# Fitting a minibinder to L-threonylcarbamoyladenylate synthase

An isoleucine on a surface loop, with a glutamine on one side and two lysines on the other, marks this site on L-threonylcarbamoyladenylate synthase from Mycoplasmatota. A helical minibinder of 64 residues was modelled against it. Every structure and outcome here came from prediction, and no binding was measured.

Target sequence: MEIYEIFHIEKIAFLLKKNYACILETDTQLGLISHDANLLYELKKRPQIKKIVTFVSDKNAVKTDHQLFLELTKKFWPGALTLILDGISYRMPDHKQLLKILHKTGPIFSTSANLHGEKPFNKVIDYQTVSHFQNYRNRLFLVNGCAKTRLPSTVFNVNNGIISRKGLLYHELIAFLNLMKIKYVYQEK

Starting binder: MELDLKGLSPEEVNEQQRQYGLQMLREFKERMAAGEKPTKQDAEDISDAILFQTSADLEELLRQ

Modelled complex:
Amino acid sequence: MEIYEIFHIEKIAFLLKKNYACILETDTQLGLISHDANLLYELKKRPQIKKIVTFVSDKNAVKTDHQLFLELTKKFWPGALTLILDGISYRMPDHKQLLKILHKTGPIFSTSANLHGEKPFNKVIDYQTVSHFQNYRNRLFLVNGCAKTRLPSTVFNVNNGIISRKGLLYHELIAFLNLMKIKYVYQEK
Amino acid sequence: MELDLKGLSPEEVNEQQRQYGLQMLREFKERMAAGEKPTKQDAEDISDAILFQTSADLEELLRQ
């Protein structure tokens, strides 16, 4: 697989616009991103009934008048809080180079970089040895980097108040929801 | 089988997954009515499928 550096913003964005997938560092764990949702499910061997995240480059990328959503993005984005609104999972990652890429590509699908049911690597370069990903070398590239955190983002659904994952920003989210007198329930999947 | 999600926007992908999930929920309901016992995989699939549904979708399923 071809490997680039995170500062190769124009090259990375160009390949993503050609519907390549890439494995790269984010502000949390390593991510796998593409405009082609099919390719992400194929690469991960992930059931298509499982959600994937849409990465956005700014707080206003999601057109809505949903007040709780707008308040949460104002407080927590960019950052490790994934918000579900009307069935779609969104996140604005807190990573400057990734945001520059996203500004050029527009919103892009994202998931964790591991094969389904396997532990993720901490360094992007270690994915060079994964034979399944090497079979996609004409559609998949690497961006050198490493995981920034052990924990993932917290996931919160603004429509029904369900927290489906406790991750980064969980306690901050809870403090904000309590202050605003918003009801919530934690339900791990 | 699989959805063809190539070239779809996030909204289009979500709609395809909502319809796929709704069909899974209908089939699960029929299997339970026929006396099948739910599996662990069924529980995971149903949990994932529900995440795509509107309140109207869920009300319609429960009405029957």

In the starting model, the binder's first two helices gathered around that isoleucine, I49, while its N-terminal loop lay along the target's N38, Y41 and Q48. Each variant mutated the current lead, initially the starting binder, and was compared with it.

## 1. P10F

P10F, in the binder's first helix, was predicted to weaken binding. Phenylalanine packed against the target's T54 and F109, just as proline had. The binder's N-terminal loop, however, lost hydrogen bonds to the target's Q48 and N38, suggesting that the larger ring was accommodated at the loop's expense.

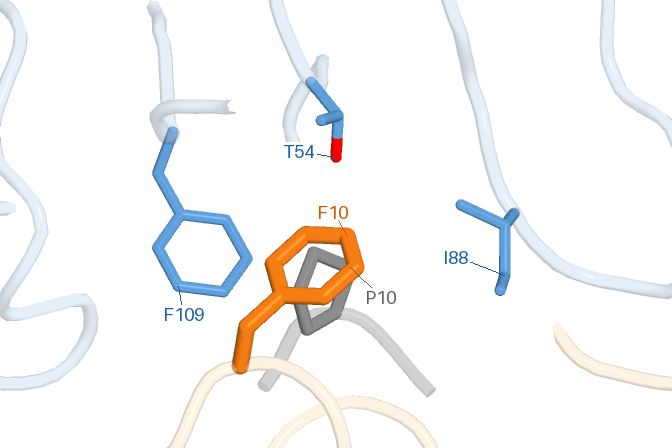
P10F near the target's T54, I88 and F109, with the old side chain in gray, the new one in orange and target residues in blue. These views use one predicted model apiece and draw its polar contacts as dashes; the discussion ignores those that don't recur across predictions.

## 2. D48E

With D48E, in the second helix, predicted affinity was essentially unchanged. Both acids packed against the target's I49 and K50 and formed salt bridges with its K50 and K189. Flexible lysines can presumably meet a carboxylate at either length. The starting binder remained the lead.

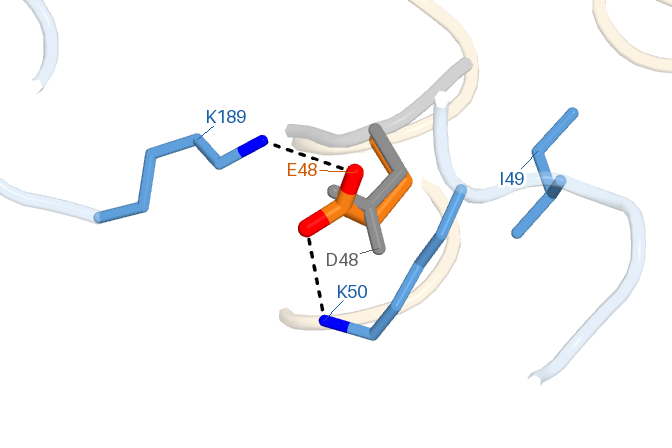
D48E with the target's I49, K50 and K189.

## 3. Y20W

Y20W, in the first helix, was predicted to destabilize the complex. Tryptophan kept tyrosine's contact with the target's I49 and also reached Q48, but the binder's A49 lost its hold on I49. The bulkier ring may have crowded a space that several side chains shared.

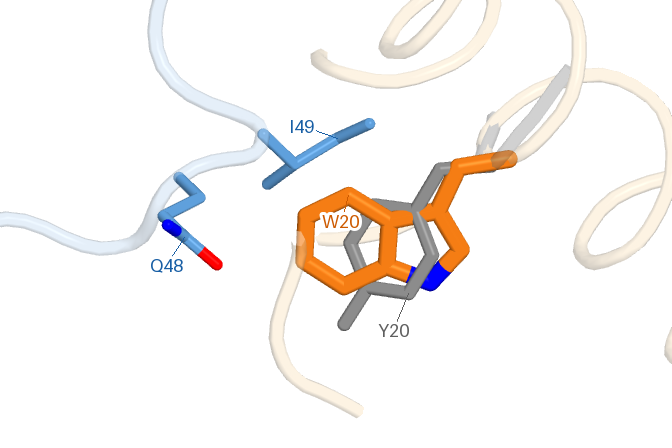
Y20W beside the target's Q48 and I49.

## 4. L51D

Predicted affinity increased with L51D, in the second helix. Leucine had merely rested against the target's K189, whereas aspartate formed a salt bridge with it. Giving that lysine a charged partner probably explained the gain, and this variant became the current lead.

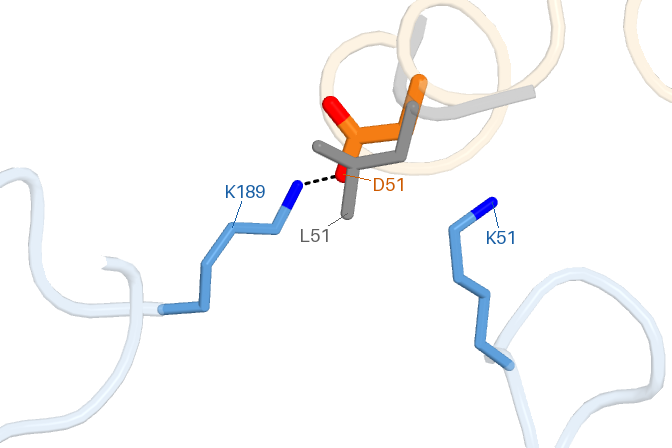
L51D with the target's K51 and K189.

## 5. P10F on the new lead

This time, P10F left predicted affinity about where it was. The ring again packed on the target's T54 and F109, but the pose shifted. The binder's V13 gained contact with the target's A37, while its D4 and L5 lost hydrogen bonds to the target's N38. Gains and losses may have cancelled, and the mutation was not kept.

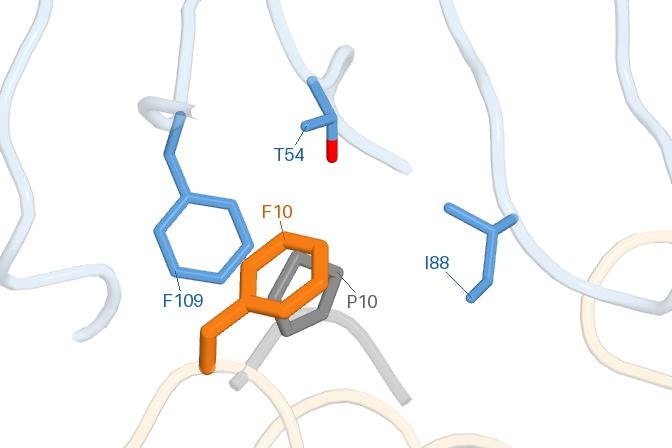
P10F against the target's T54, I88 and F109.

## 6. A49R

A49R, in the second helix, was predicted to weaken binding. Arginine touched the target's I49 as alanine had, but the binder's M24 no longer did. The long, charged side chain found no new partner and apparently displaced a hydrophobic neighbor.

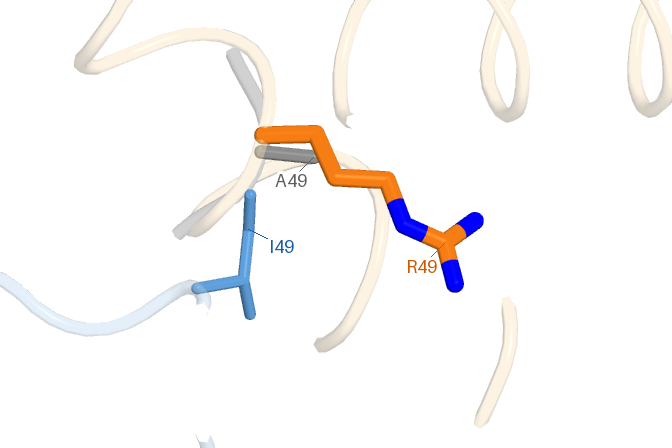
A49R next to the target's I49.

## 7. P10F/N14L

Combining P10F and N14L in the first helix decreased predicted affinity. In a shifted pose, F10 added contacts with the target's P107 and I108. L14 packed on the target's I88 and F109 but lacked asparagine's hydrogen bond to the D86 backbone, and the binder's loop lost bonds to the target's Q48 and N38. The extra hydrophobic packing seemingly did not compensate, although N14L was never tested alone.

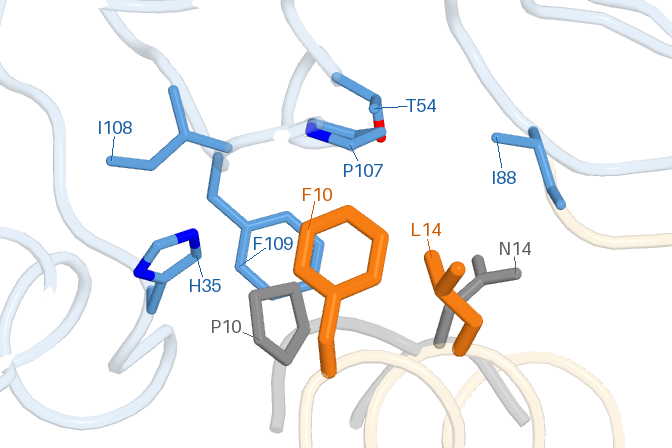
P10F/N14L, with the old binder overlaid on the new pose, near the target's H35, T54, I88, P107, I108 and F109.

## 8. Q17N

Q17N, in the first helix, was predicted to destabilize the complex severely. Glutamine had hydrogen-bonded to the target's Y41 and to the backbone of its Q48. Asparagine carries the same amide on a shorter arm and perhaps could not reach both. The model gave no reliable placement for this variant, so its contacts remained uncertain.

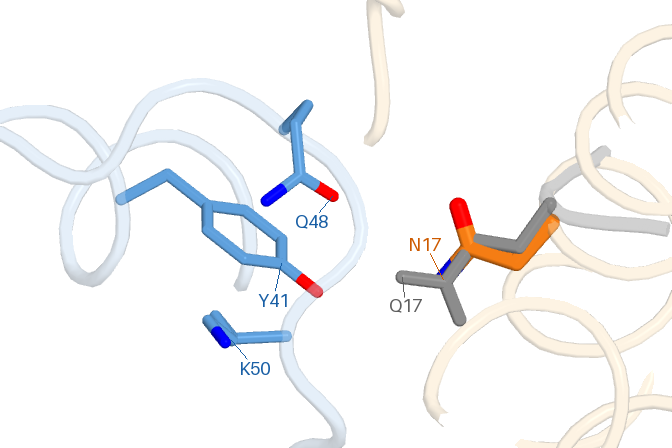
Q17N with the target's Y41, Q48 and K50.

## 9. N14F

N14F made little difference to predicted affinity. Phenylalanine gave up the hydrogen bond to the target's D86 backbone but still packed on G87 and I88. That bond therefore appeared dispensable, or at least replaceable by packing. The lead did not change.

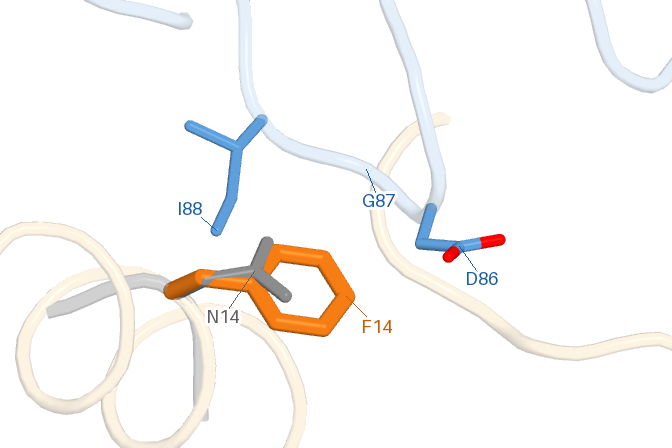
N14F beside the target's D86, G87 and I88.

## 10. L5F/P10F

The pair L5F/P10F was predicted to weaken binding. In the N-terminal loop, F5 touched the target's A37, N38, Y41 and Q48 but lacked leucine's backbone hydrogen bond to N38, while F10 kept proline's partners. The binder's N14 lost contact with the target's D86 and G87, and its A49 with I49. Since P10F alone had been neutral on this lead, F5 may have fitted poorly in this setting.

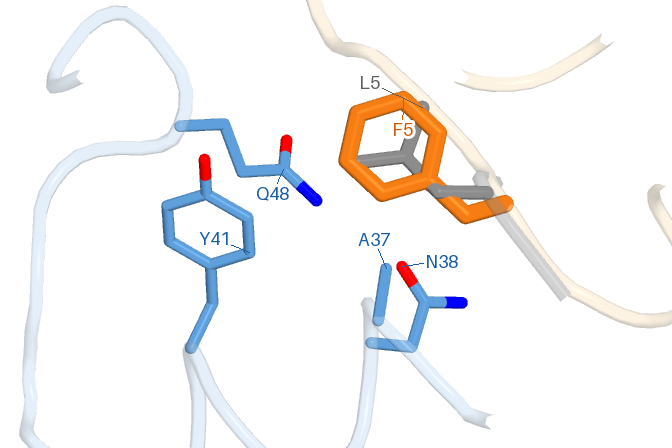
L5F among the target's A37, N38, Y41 and Q48.

## 11. L3Q/D51L

Predicted affinity fell sharply with L3Q/D51L. In the N-terminal loop, Q3 kept the backbone hydrogen bond to the target's Q48 but lost leucine's packing there. The binder's L51 packed against and made a backbone hydrogen bond with the target's K51, but the K189 salt bridge was gone. Undoing L51D probably cost something, and L3Q may have added to the loss.

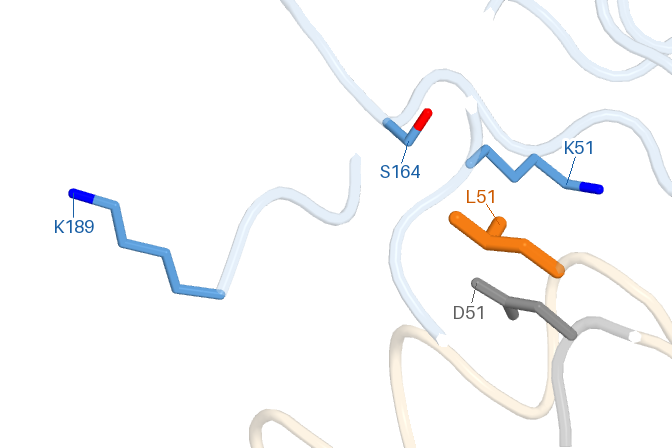
D51L with the target's K51, S164 and K189.

## 12. L3K/K6N

L3K/K6N, both in the N-terminal loop, was predicted to weaken binding greatly. K3 made no lasting contact where leucine had held the target's Q48. N6 packed on the target's D36, which lysine had only grazed. The binder also lost hydrogen bonds to the target's N38 and D86. The loop seemed to have lost its footing, but neither mutation could be singled out.

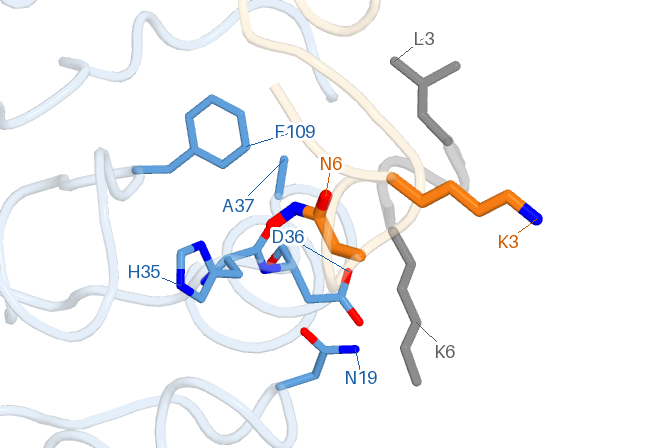
L3K/K6N, with the old binder overlaid on the new pose, near the target's N19, H35, D36, A37 and F109.

## 13. Q17K

Q17K caused a large decrease in predicted affinity, and the binder's position could not be modelled with confidence. Glutamine's amide can both donate and accept hydrogen bonds, which suited the target's Y41 and Q48 backbone. Lysine can only donate, and it would bring positive charge toward the target's K50 and K51. Together with Q17N, this suggested that both reach and chemistry mattered here.

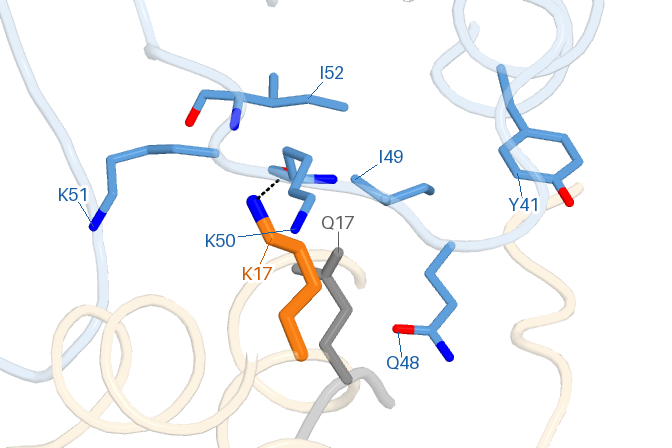
Q17K with the target's Y41, Q48, I49, K50, K51 and I52.

## 14. D4L

D4L, in the N-terminal loop, was predicted to destabilize the complex substantially. Aspartate had hydrogen-bonded to the target's N38, whereas leucine found no stable partner. Variant 5 had lost the same bond with little effect, so the contacts did not fully explain the size of this drop.

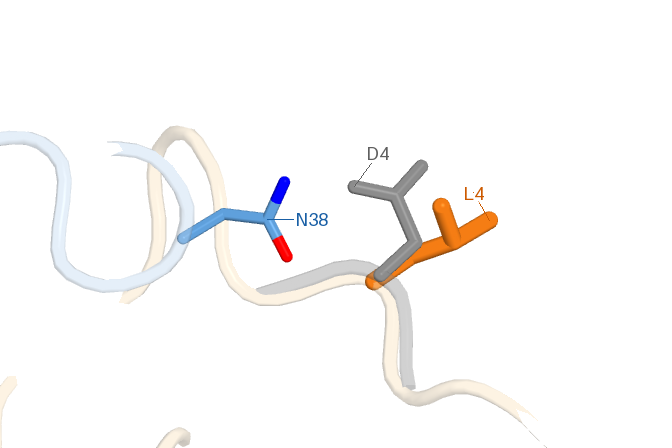
D4L near the target's N38.

## 15. F52A

F52A, in the second helix, was predicted to strengthen binding. Phenylalanine had packed on the target's I49 and K51, while alanine only brushed K51 and G87. The binder's N14 and Q17 now hydrogen-bonded to the target's K51, although its D4 and L5 lost their bonds to N38. Removing the ring plausibly let the lysine reach polar partners. This variant became the current lead, carrying L51D and F52A.

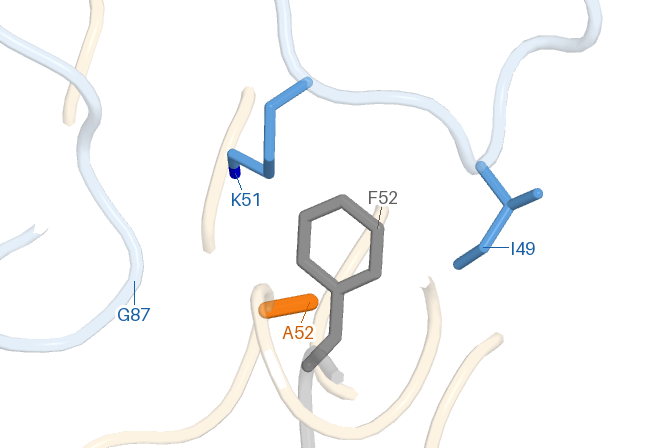
F52A with the target's I49, K51 and G87.

## 16. L5F/N14A

L5F/N14A was predicted to stabilize the complex. Where leucine had touched the target's N38 and Y41, F5 packed on A37, Y41 and Q48, and both it and the binder's D4 regained hydrogen bonds to N38. A14 gave up asparagine's bonds to the target's K51 and D86, keeping only contact with I88. A smaller residue there may have let the loop settle, but neither mutation was isolated. Both were kept.

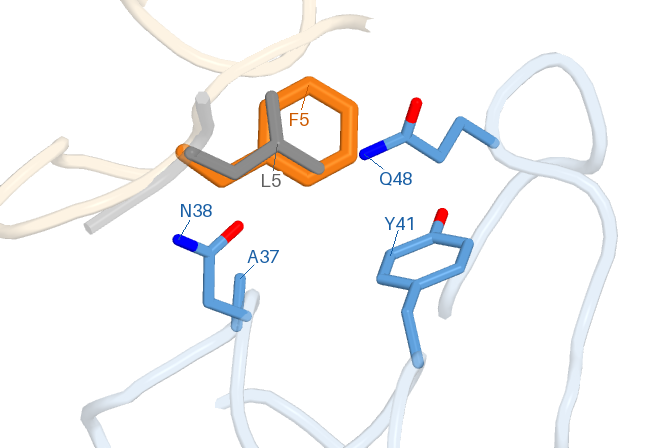
L5F against the target's A37, N38, Y41 and Q48.

## The final design

The best design overall was L5F/N14A/L51D/F52A. Its interface was modelled with confidence, and its predicted affinity was far higher than that of the starting binder.

Final binder: MELDFKGLSPEEVAEQQRQYGLQMLREFKERMAAGEKPTKQDAEDISDAIDAQTSADLEELLRQ

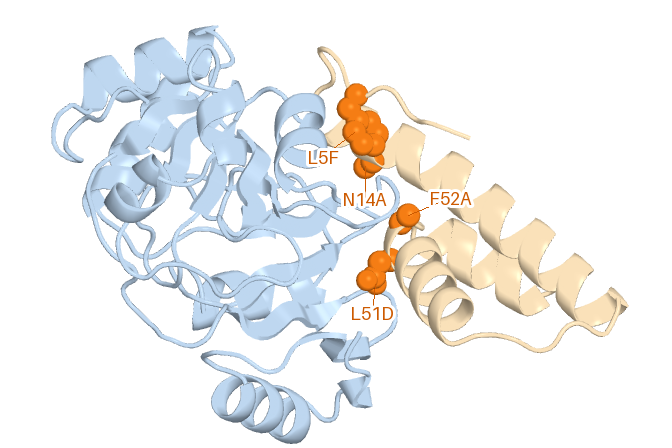
The final complex, with the target in pale blue, the binder in pale orange and side chains that differ from the start as orange spheres.

## What this target wants from a binder

The predictions favored a polar core built on the binder's Q17, which in the final model bonded to the target's Y41 and K51 and to the backbone of Q48 and K50. Neither asparagine nor lysine could replace it. They also favored acids facing the target's lysines: aspartate or glutamate at binder position 48, and aspartate at 51. Alanine at 52 appeared to leave room for the target's K51.

In the N-terminal loop, the models favored keeping L3 against the target's Q48 and D4 against its N38, although the evidence for L3 came only from double mutants. F5 was part of a gain when paired with A14 on a lead carrying A52, but part of a loss alongside F10.

Hydrophobic contact came from the binder's Y20 and M24 on the target's I49, and from its P10 and V13 on F109. Added bulk at binder positions 10, 20 and 49 never improved the prediction and tended to disturb neighboring contacts, so the models argued against it.